Residue replacements in a minibinder against a Sesamum Gag-pol polyprotein

Target sequence, from the Gag-pol polyprotein of Sesamum and possibly a single domain of it: MSKNPLTAILEANIFNGTNYNDWLQNLRIVLDFENQTYVLDRSLPRALPEESTHEERLTFEKWLEDNRKVRSIVLRSMTNDIQKQYDRHDDVQSIMLRMSQIYAVPDQHIRYAATKAFFGTKMIEGSSVQEHGVKMLSLMEKLKDLKANLEKETYIDVILQSLPPSFDSFIMNYNMNGLDKDFHELINMFSRVRGND

Starting minibinder, 87 residues: MDERLREAIEEIVEYAKRNSDAKEVLKYGAEKRSEYAQELDDNGEEVSEEDQEALYGLSYEKQELRKNPLDPGAVSEFAENLKILLQ

The two are predicted to dock like this:
């Protein structure tokens, strides 16, 4: 790997097929420092006419050199198997377009999937309440990370509503007594209700 | 759904049913997705809009498994969620 401190950012998050969004963010940071991000977003210039001026030729050659340098950075920042797949393309924008079609996850998709899972996941009667509680907490944290802007009470309400009918007495008691437990204590309370599952 | 993408996802699901090691499942999944991507490149093909949604789902599930590989039932949940994409 390069000894350049900025490229150390990419070394910490080598692209391996599961981290495209994080990897791309780091790549843009590294390239922005060198004013080379345009290489990701623009196709290579058209071939110059033979009558091009000296300045036009120098500009074209600069673009080709920037593309070559960025291509090296992009390919070095991924695992060998993926590198081999994209090593056949000379145009960095082509590489990025193909990678995004395969590996990208839009933020909207992440939010939709997390919302669907959090509001739709129900504990199956008789299954592990501890495992279910951990799952619901994980989904809650994902929604918080996506800035869903939900109140604590809403998260608790959805978690309680995800429990099967055997928890109805617990839920009634929780609400009647106006309890306001933190999320870990709430999950511990679920486990005590089950006791012998 | 493109038959090649369907087959890739089916193979990943089957592997995940037999193997509870998240790192091995993710490695296998990366190999199968890479094979699909290479076939598209070899043929000069683009991903259809319909298949794009399946790929978004596959990428999402891989990210989730990567972030929480030791969670109880992580690999089995991954497999179940991928099976939904095949619908």
């Amino acid at each position: 790997m390069s000894k350049n401190p900025l490229t150390a950012i990419l070394e910490a998050n080598i692209f391996n097929g599961t981290n495209y969004n994080d990897w791309l963010q780091n790549l843009r940071i590294v390239l922005d420092f060198e004013n080379q991000t345009y290489v990701l977003d623009r196709s290579l210039p058209r071939a110059l006419p033979e009558e091009s001026t000296h300045e036009e030729r120098l500009t074209f050659e600069k673009w080709l050199e920037d593309n070559r340098k960025v291509r090296s950075i992009v390919l070095r920042s991924m695992t060998n198997d993926i590198q081999k797949q994209y090593d056949r393309h000379d145009d960095v924008q082509s590489i990025m377009l193909r990678m995004s079609q395969i590996y990208a996850v839009p933020d909207q998709h992440i939010r939709y999937a997390a919302t669907k899972a959090f509001f739709g996941t129900k504990m199956i009667e008789g299954s592990s309440v501890q495992e279910h509680g951990v799952k619901m907490l994980s989904l809650m944290e994902k929604l918080k990370d996506l800035k869903a802007n939900l109140e604590k009470e809403t998260y608790i309400d959805v978690i309680l509503q995800s429990l099967p009918p055997s928890f109805d007495s617990f839920i009634m008691n929780y609400n009647m007594n106006g309890l306001d437990k933190d999320f870990h204590e709430l999950i511990n309370m679920f486990s005590r209700v089950r006791g012998n599952d | 759904m493109d038959e090649r993408l369907r087959e890739a996802i089916e193979e990943i699901v089957e592997y995940a049913k037999r193997n509870s090691d998240a790192k091995e499942v993710l490695k296998y999944g990366a190999e199968k997705r890479s094979e699909y991507a290479q076939e598209l490149d070899d043929n000069g093909e683009e991903v259809s809009e319909e298949d794009q949604e399946a790929l978004y789902g596959l990428s999402y599930e891989k990210q989730e498994l990567r972030k929480n590989p030791l969670d109880p039932g992580a690999v089995s949940e991954f497999a179940e969620n991928l099976k939904i994409l095949l619908q």

The site on the target was largely helical. It included the nonpolar and aromatic side chains of Ile102 and Tyr103, a loop around Thr18, and the basic residues Arg88, Arg98, Lys135 and Lys142. The binder faced it mainly with helices 2 and 3. All structures, and all judgments of whether binding rose, fell or held, were computed rather than measured. Each design carried one replacement in the binder and was compared with its parent, the best design up to that point.

Gln38Arg changed a helix 2 residue that only grazed target Gln85 and Arg88. Set against the parent, the variant was predicted to be a stronger binder. Arg38 packed against Gln85, so its longer side chain may have covered that surface better. The replacement was carried forward.

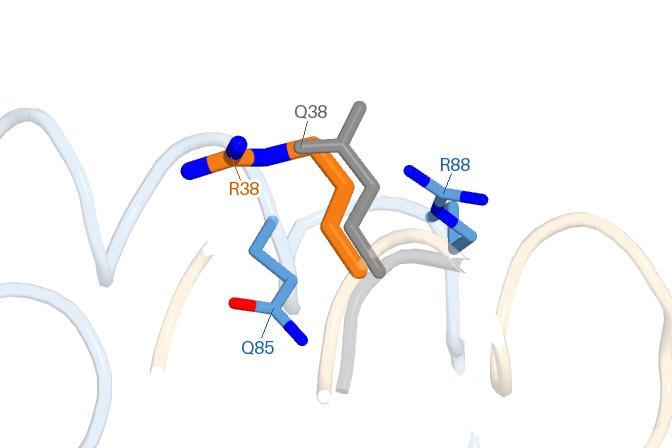
Gln38Arg beside target Gln85 and Arg88, with the old side chain in gray, the new one in orange and target residues in blue. Each close-up shows one of several predicted models, with close polar atoms joined by dashes; only those that persist from model to model count as bonds in the text.

Ser34Thr added a methyl group to a helix 2 residue in light contact with target Ile82, Gln85 and Tyr103. In predicted binding, this design roughly matched the parent, which was retained. Thr34 touched the same residues just as lightly, and binder Val47 lost contact with target Gln101. The methyl group apparently found little to pack against.

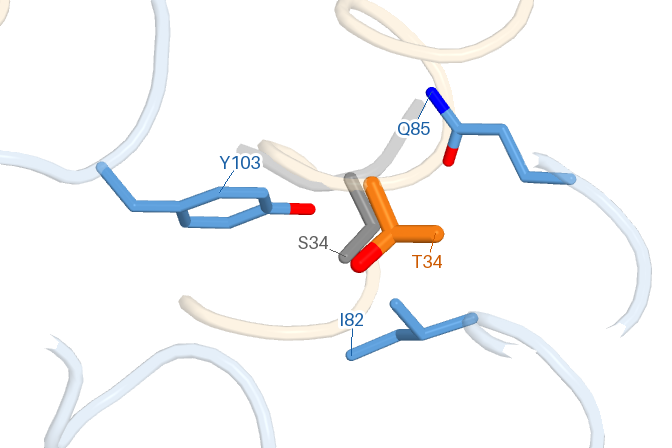
Ser34Thr with target Ile82, Gln85 and Tyr103.

Val47Pro altered the loop between helices 2 and 3, where valine rested against target Gln101. The replacement appeared to leave computed affinity far lower and was discarded. Pro47 still met Gln101, so the contacts did not explain the loss. Proline restricts the backbone and lacks an amide hydrogen, which may have strained the loop.

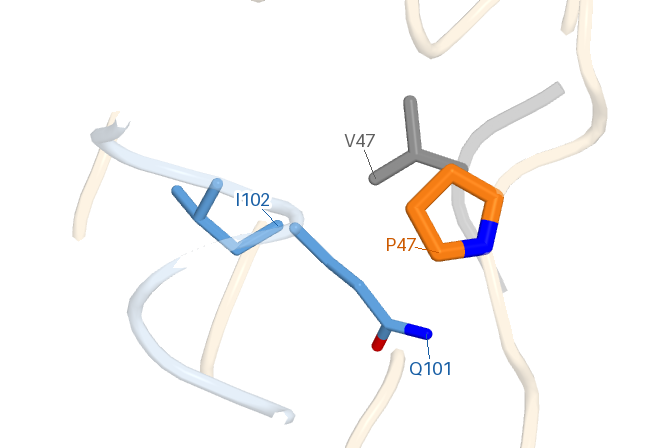
Val47Pro with target Gln101 and Ile102.

Glu64Asp shortened a helix 3 side chain that formed a salt bridge with target Lys142. The variant was modelled as a binder about equivalent to the parent and was not adopted. Asp64 kept the bridge, although binder Val47 lost its contact with target Gln101. The flexible lysine could probably reach an acid of either length.

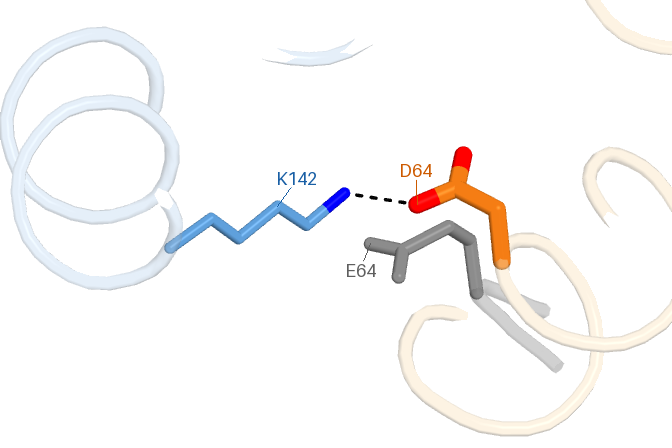
Glu64Asp with target Lys142.

Arg38Glu reversed the charge of the arginine lying against target Gln85. This design underperformed the parent in predicted binding, and Arg38 stayed. Glu38 also packed against Gln85, while binder Val47 came away from target Gln101. Contact with Gln85 alone therefore could not account for the advantage of arginine. One possibility is that binder Asp41 and Asp42, a helical turn away, favored a positive neighbor over a neutral or negative one.

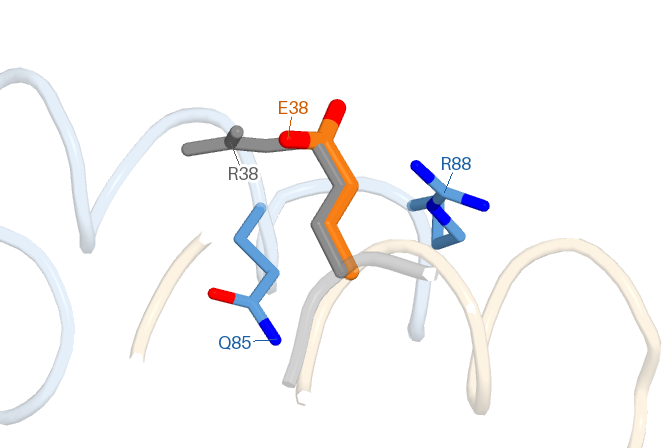
Arg38Glu with target Gln85 and Arg88.

Arg33Leu replaced a helix 2 arginine that packed against target Ile102 and Tyr103 and hydrogen-bonded to the backbone of Gly17 and Ile102. The replacement appeared to leave predicted affinity higher, and this design became the parent. Leu33 kept the packing without the hydrogen bonds. Binder Lys62 now bonded to the target Gly17 backbone and binder Glu46 to target Gln101, while binder Leu55 lost contact with Ile102. Leucine probably suited this nonpolar patch because it covered the surface without partly burying a charge.

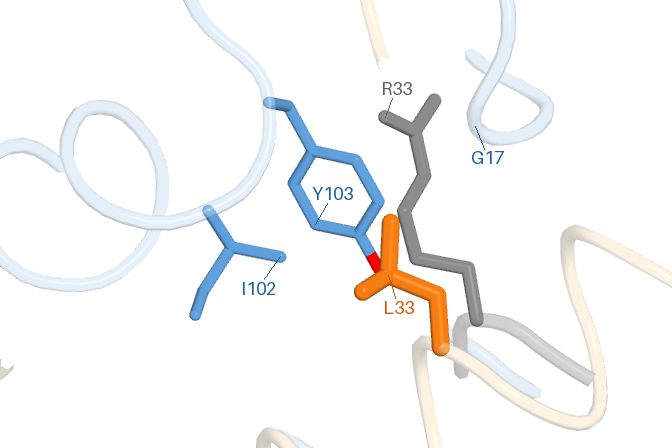
Arg33Leu with target Gly17, Ile102 and Tyr103.

Glu46Asp shortened the loop residue that hydrogen-bonded to target Gln101. Against the parent, the variant was predicted to bind about equally well, and it was set aside. Asp46 formed a salt bridge with target Arg98 instead. The backbone of binder Ala37 gained a hydrogen bond to target Gln85, and binder Ser34 lost one to target Tyr103. These polar exchanges seemed to cancel.

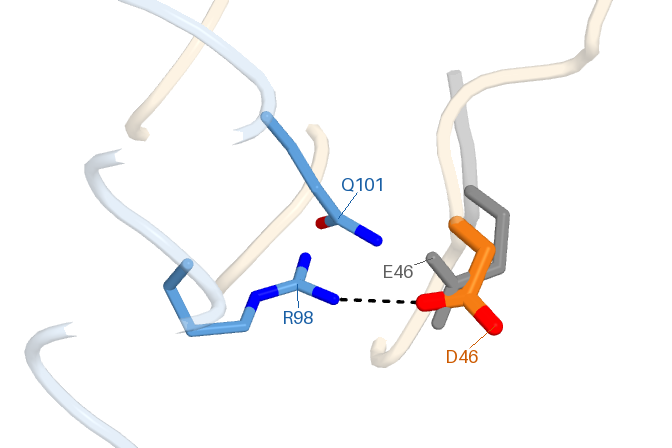
Glu46Asp with target Arg98 and Gln101.

Leu33Phe placed an aromatic ring where leucine lay against target Ile102 and Tyr103. The design fell far short of the parent in computed binding, so Leu33 was kept. The variant could not be placed reliably on the target, leaving its contacts unknown. Since both leucine and the long but flexible arginine had been accommodated, the rigid, broad ring may have been the wrong shape for the space.

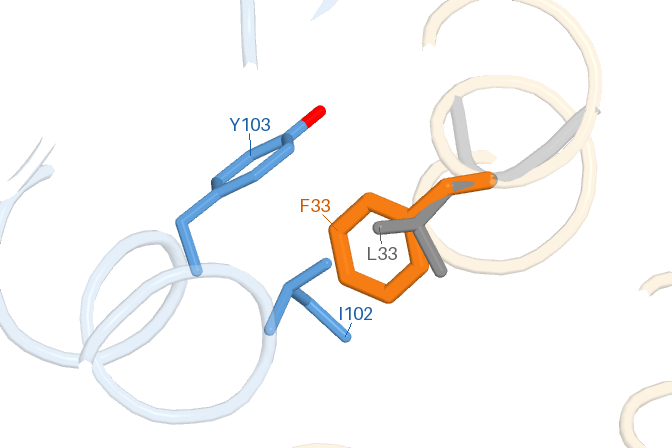
Leu33Phe laid onto the parent's pose, with target Ile102 and Tyr103.

Glu53Arg reversed the charge of a helix 3 residue that had no consistent contact with the target. Predicted affinity came out far lower, and the replacement was dropped. Arg53 made no consistent contact either. Binder Leu55 regained target Ile102, and binder Glu46 lost its hydrogen bond to target Gln101, but these shifts did not explain so large an effect. Longer-range repulsion from the basic residues of the site may have contributed.

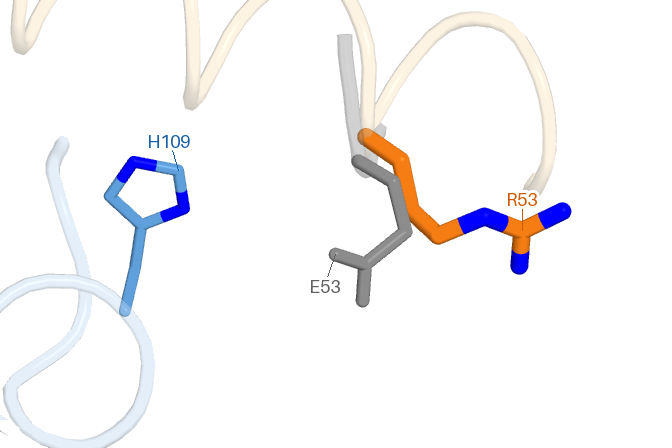
Glu53Arg with target His109.

Tyr56Arg exchanged a helix 3 ring that lay against target Pro106 and His109 for a charged chain. The variant was predicted to be a much weaker binder than the parent and was rejected. No dependable binding arrangement emerged for it. Aromatic rings pack well against proline and histidine, and arginine probably could not reproduce that fit.

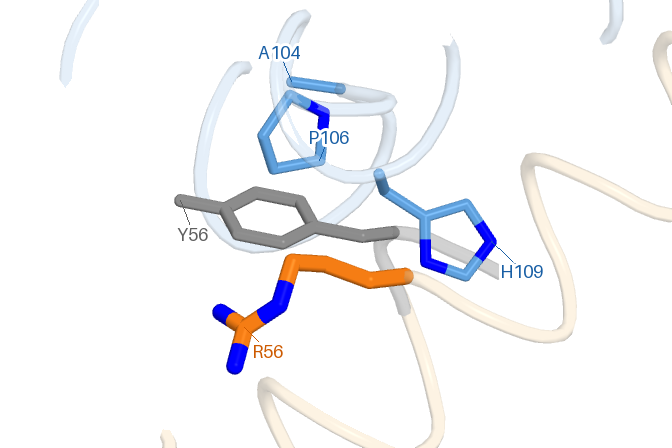
Tyr56Arg with target Ala104, Pro106 and His109.

Gln52Leu replaced a helix 3 glutamine that packed against target Gln101 and hydrogen-bonded to its backbone. In modelled binding, this design underperformed the parent by a wide margin, and Gln52 remained. The position of the variant on the target was uncertain. A leucine side chain cannot form the hydrogen bond, which suggested that the amide helped anchor this end of the helix.

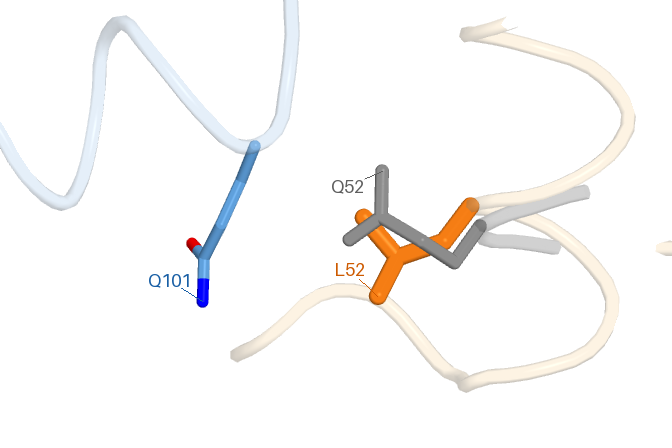
Gln52Leu with target Gln101.

Glu77Asp shortened the helix 4 acid that paired with target Lys135. The replacement seemed to leave predicted affinity about where it was, and the parent stood. Asp77 preserved the salt bridge, while hydrogen bonds from binder Glu46 to target Gln101 and from binder Arg66 to target Asn13 disappeared. As at binder position 64, the length of the acid appeared to matter little.

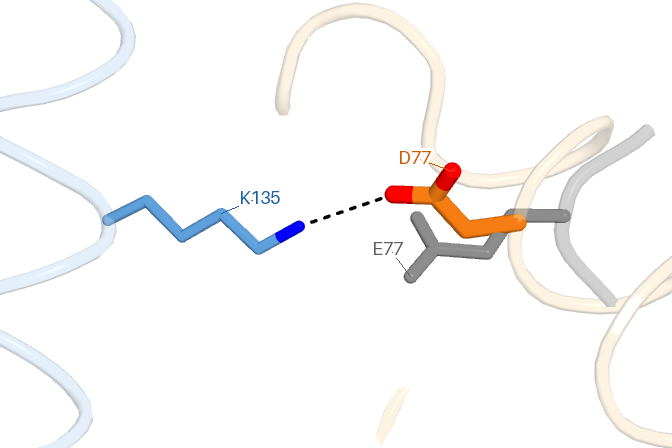
Glu77Asp with target Lys135.

Ala37Trp greatly enlarged a helix 2 residue that sat against target Ile102. Compared with the parent, the variant was computed to be a far weaker binder and was not kept. Trp37 reached target Arg98, Gln101 and Ile102, but binder Leu33 lost target Ile102 and Tyr103, and binder Leu26 lost target Thr18. The bulky ring probably levered helix 2 away, gaining local contacts at the expense of packing along the helix.

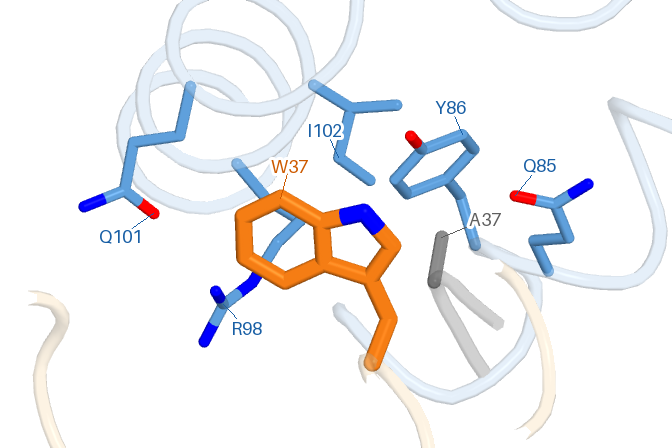
Ala37Trp with target Gln85, Tyr86, Arg98, Gln101 and Ile102.

Arg66Asn replaced a helix 3 arginine that hydrogen-bonded to target Asn13, packed against Thr18 and Asn19, and formed a salt bridge with Asp22. The design was about level with the parent in predicted binding, so Arg66 was retained. Asn66 kept only the Thr18 contact. However, binder Gln63 gained hydrogen bonds to the backbone of target Tyr20 and Asn21 and packed against Asn21, which may have compensated.

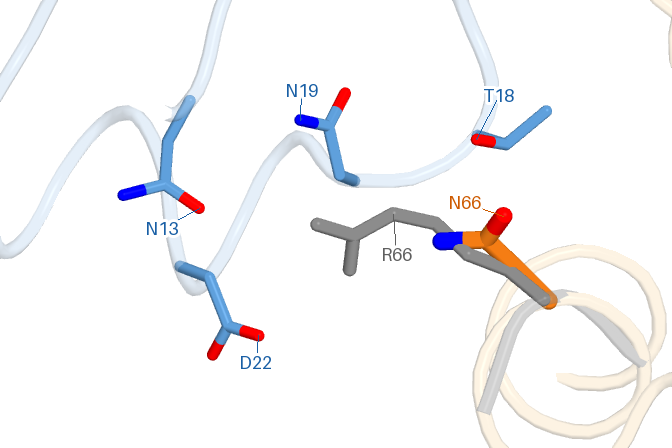
Arg66Asn with target Asn13, Thr18, Asn19 and Asp22.

Lys62Ile put a branched nonpolar side chain in place of the helix 3 lysine that hydrogen-bonded to the backbone of target Gly17. The replacement appeared to raise predicted affinity and was carried forward. Ile62 packed against target Thr18. Binder Ala30, Asp41 and Gln63 gained packing with target Gly17, Arg88 and Asn19, respectively, while binder Ser59 lost its hydrogen bond to the target Tyr103 backbone. Close packing against this loop was probably worth more than a hydrogen bond from a flexible lysine.

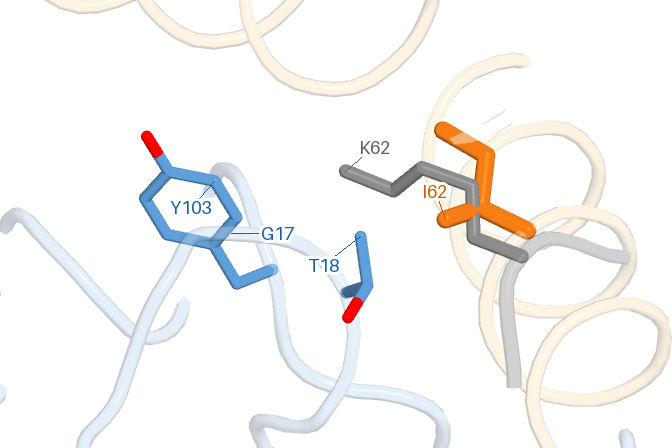
Lys62Ile with target Gly17, Thr18 and Tyr103.

The best design overall combined Arg33Leu, Gln38Arg and Lys62Ile. It was predicted to bind far better than the starting design, and its interface was modelled with confidence.

Final sequence: MDERLREAIEEIVEYAKRNSDAKEVLKYGAEKLSEYARELDDNGEEVSEEDQEALYGLSYEIQELRKNPLDPGAVSEFAENLKILLQ

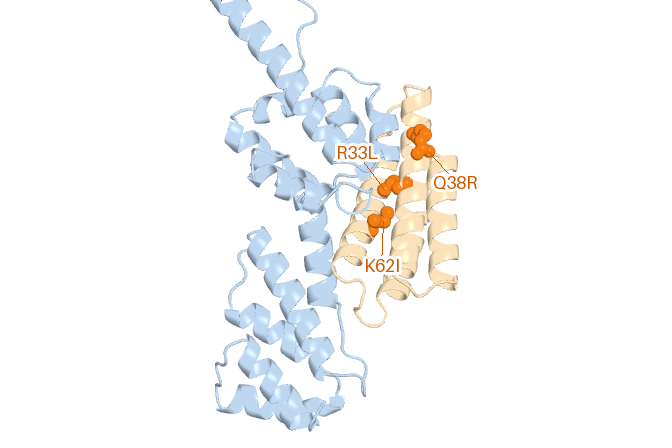
The final complex, with the target in pale blue, the binder in pale orange and the side chains that differ from the start as orange spheres.

Taken together, the predictions favored a binder that covered target Ile102 and Tyr103 with closely fitting nonpolar side chains, namely leucine at binder position 33 and a small alanine at 37. They also favored isoleucine at 62 against target Thr18, arginine at 38 against Gln85, tyrosine at 56 against Pro106 and His109, and glutamine at 52 bonded to the Gln101 backbone. Binder Tyr36, Asp41, Asp42, Ser59, Tyr60 and Gln63 also formed part of the modelled interface but were not varied. Either acid served at binder positions 46, 64 and 77, and threonine at 34 and asparagine at 66 were tolerated without gain. The predictions disfavored large rings at 33 and 37, glutamate at 38, proline at loop position 47, leucine in place of the amide at 52, and arginine at 53 or 56.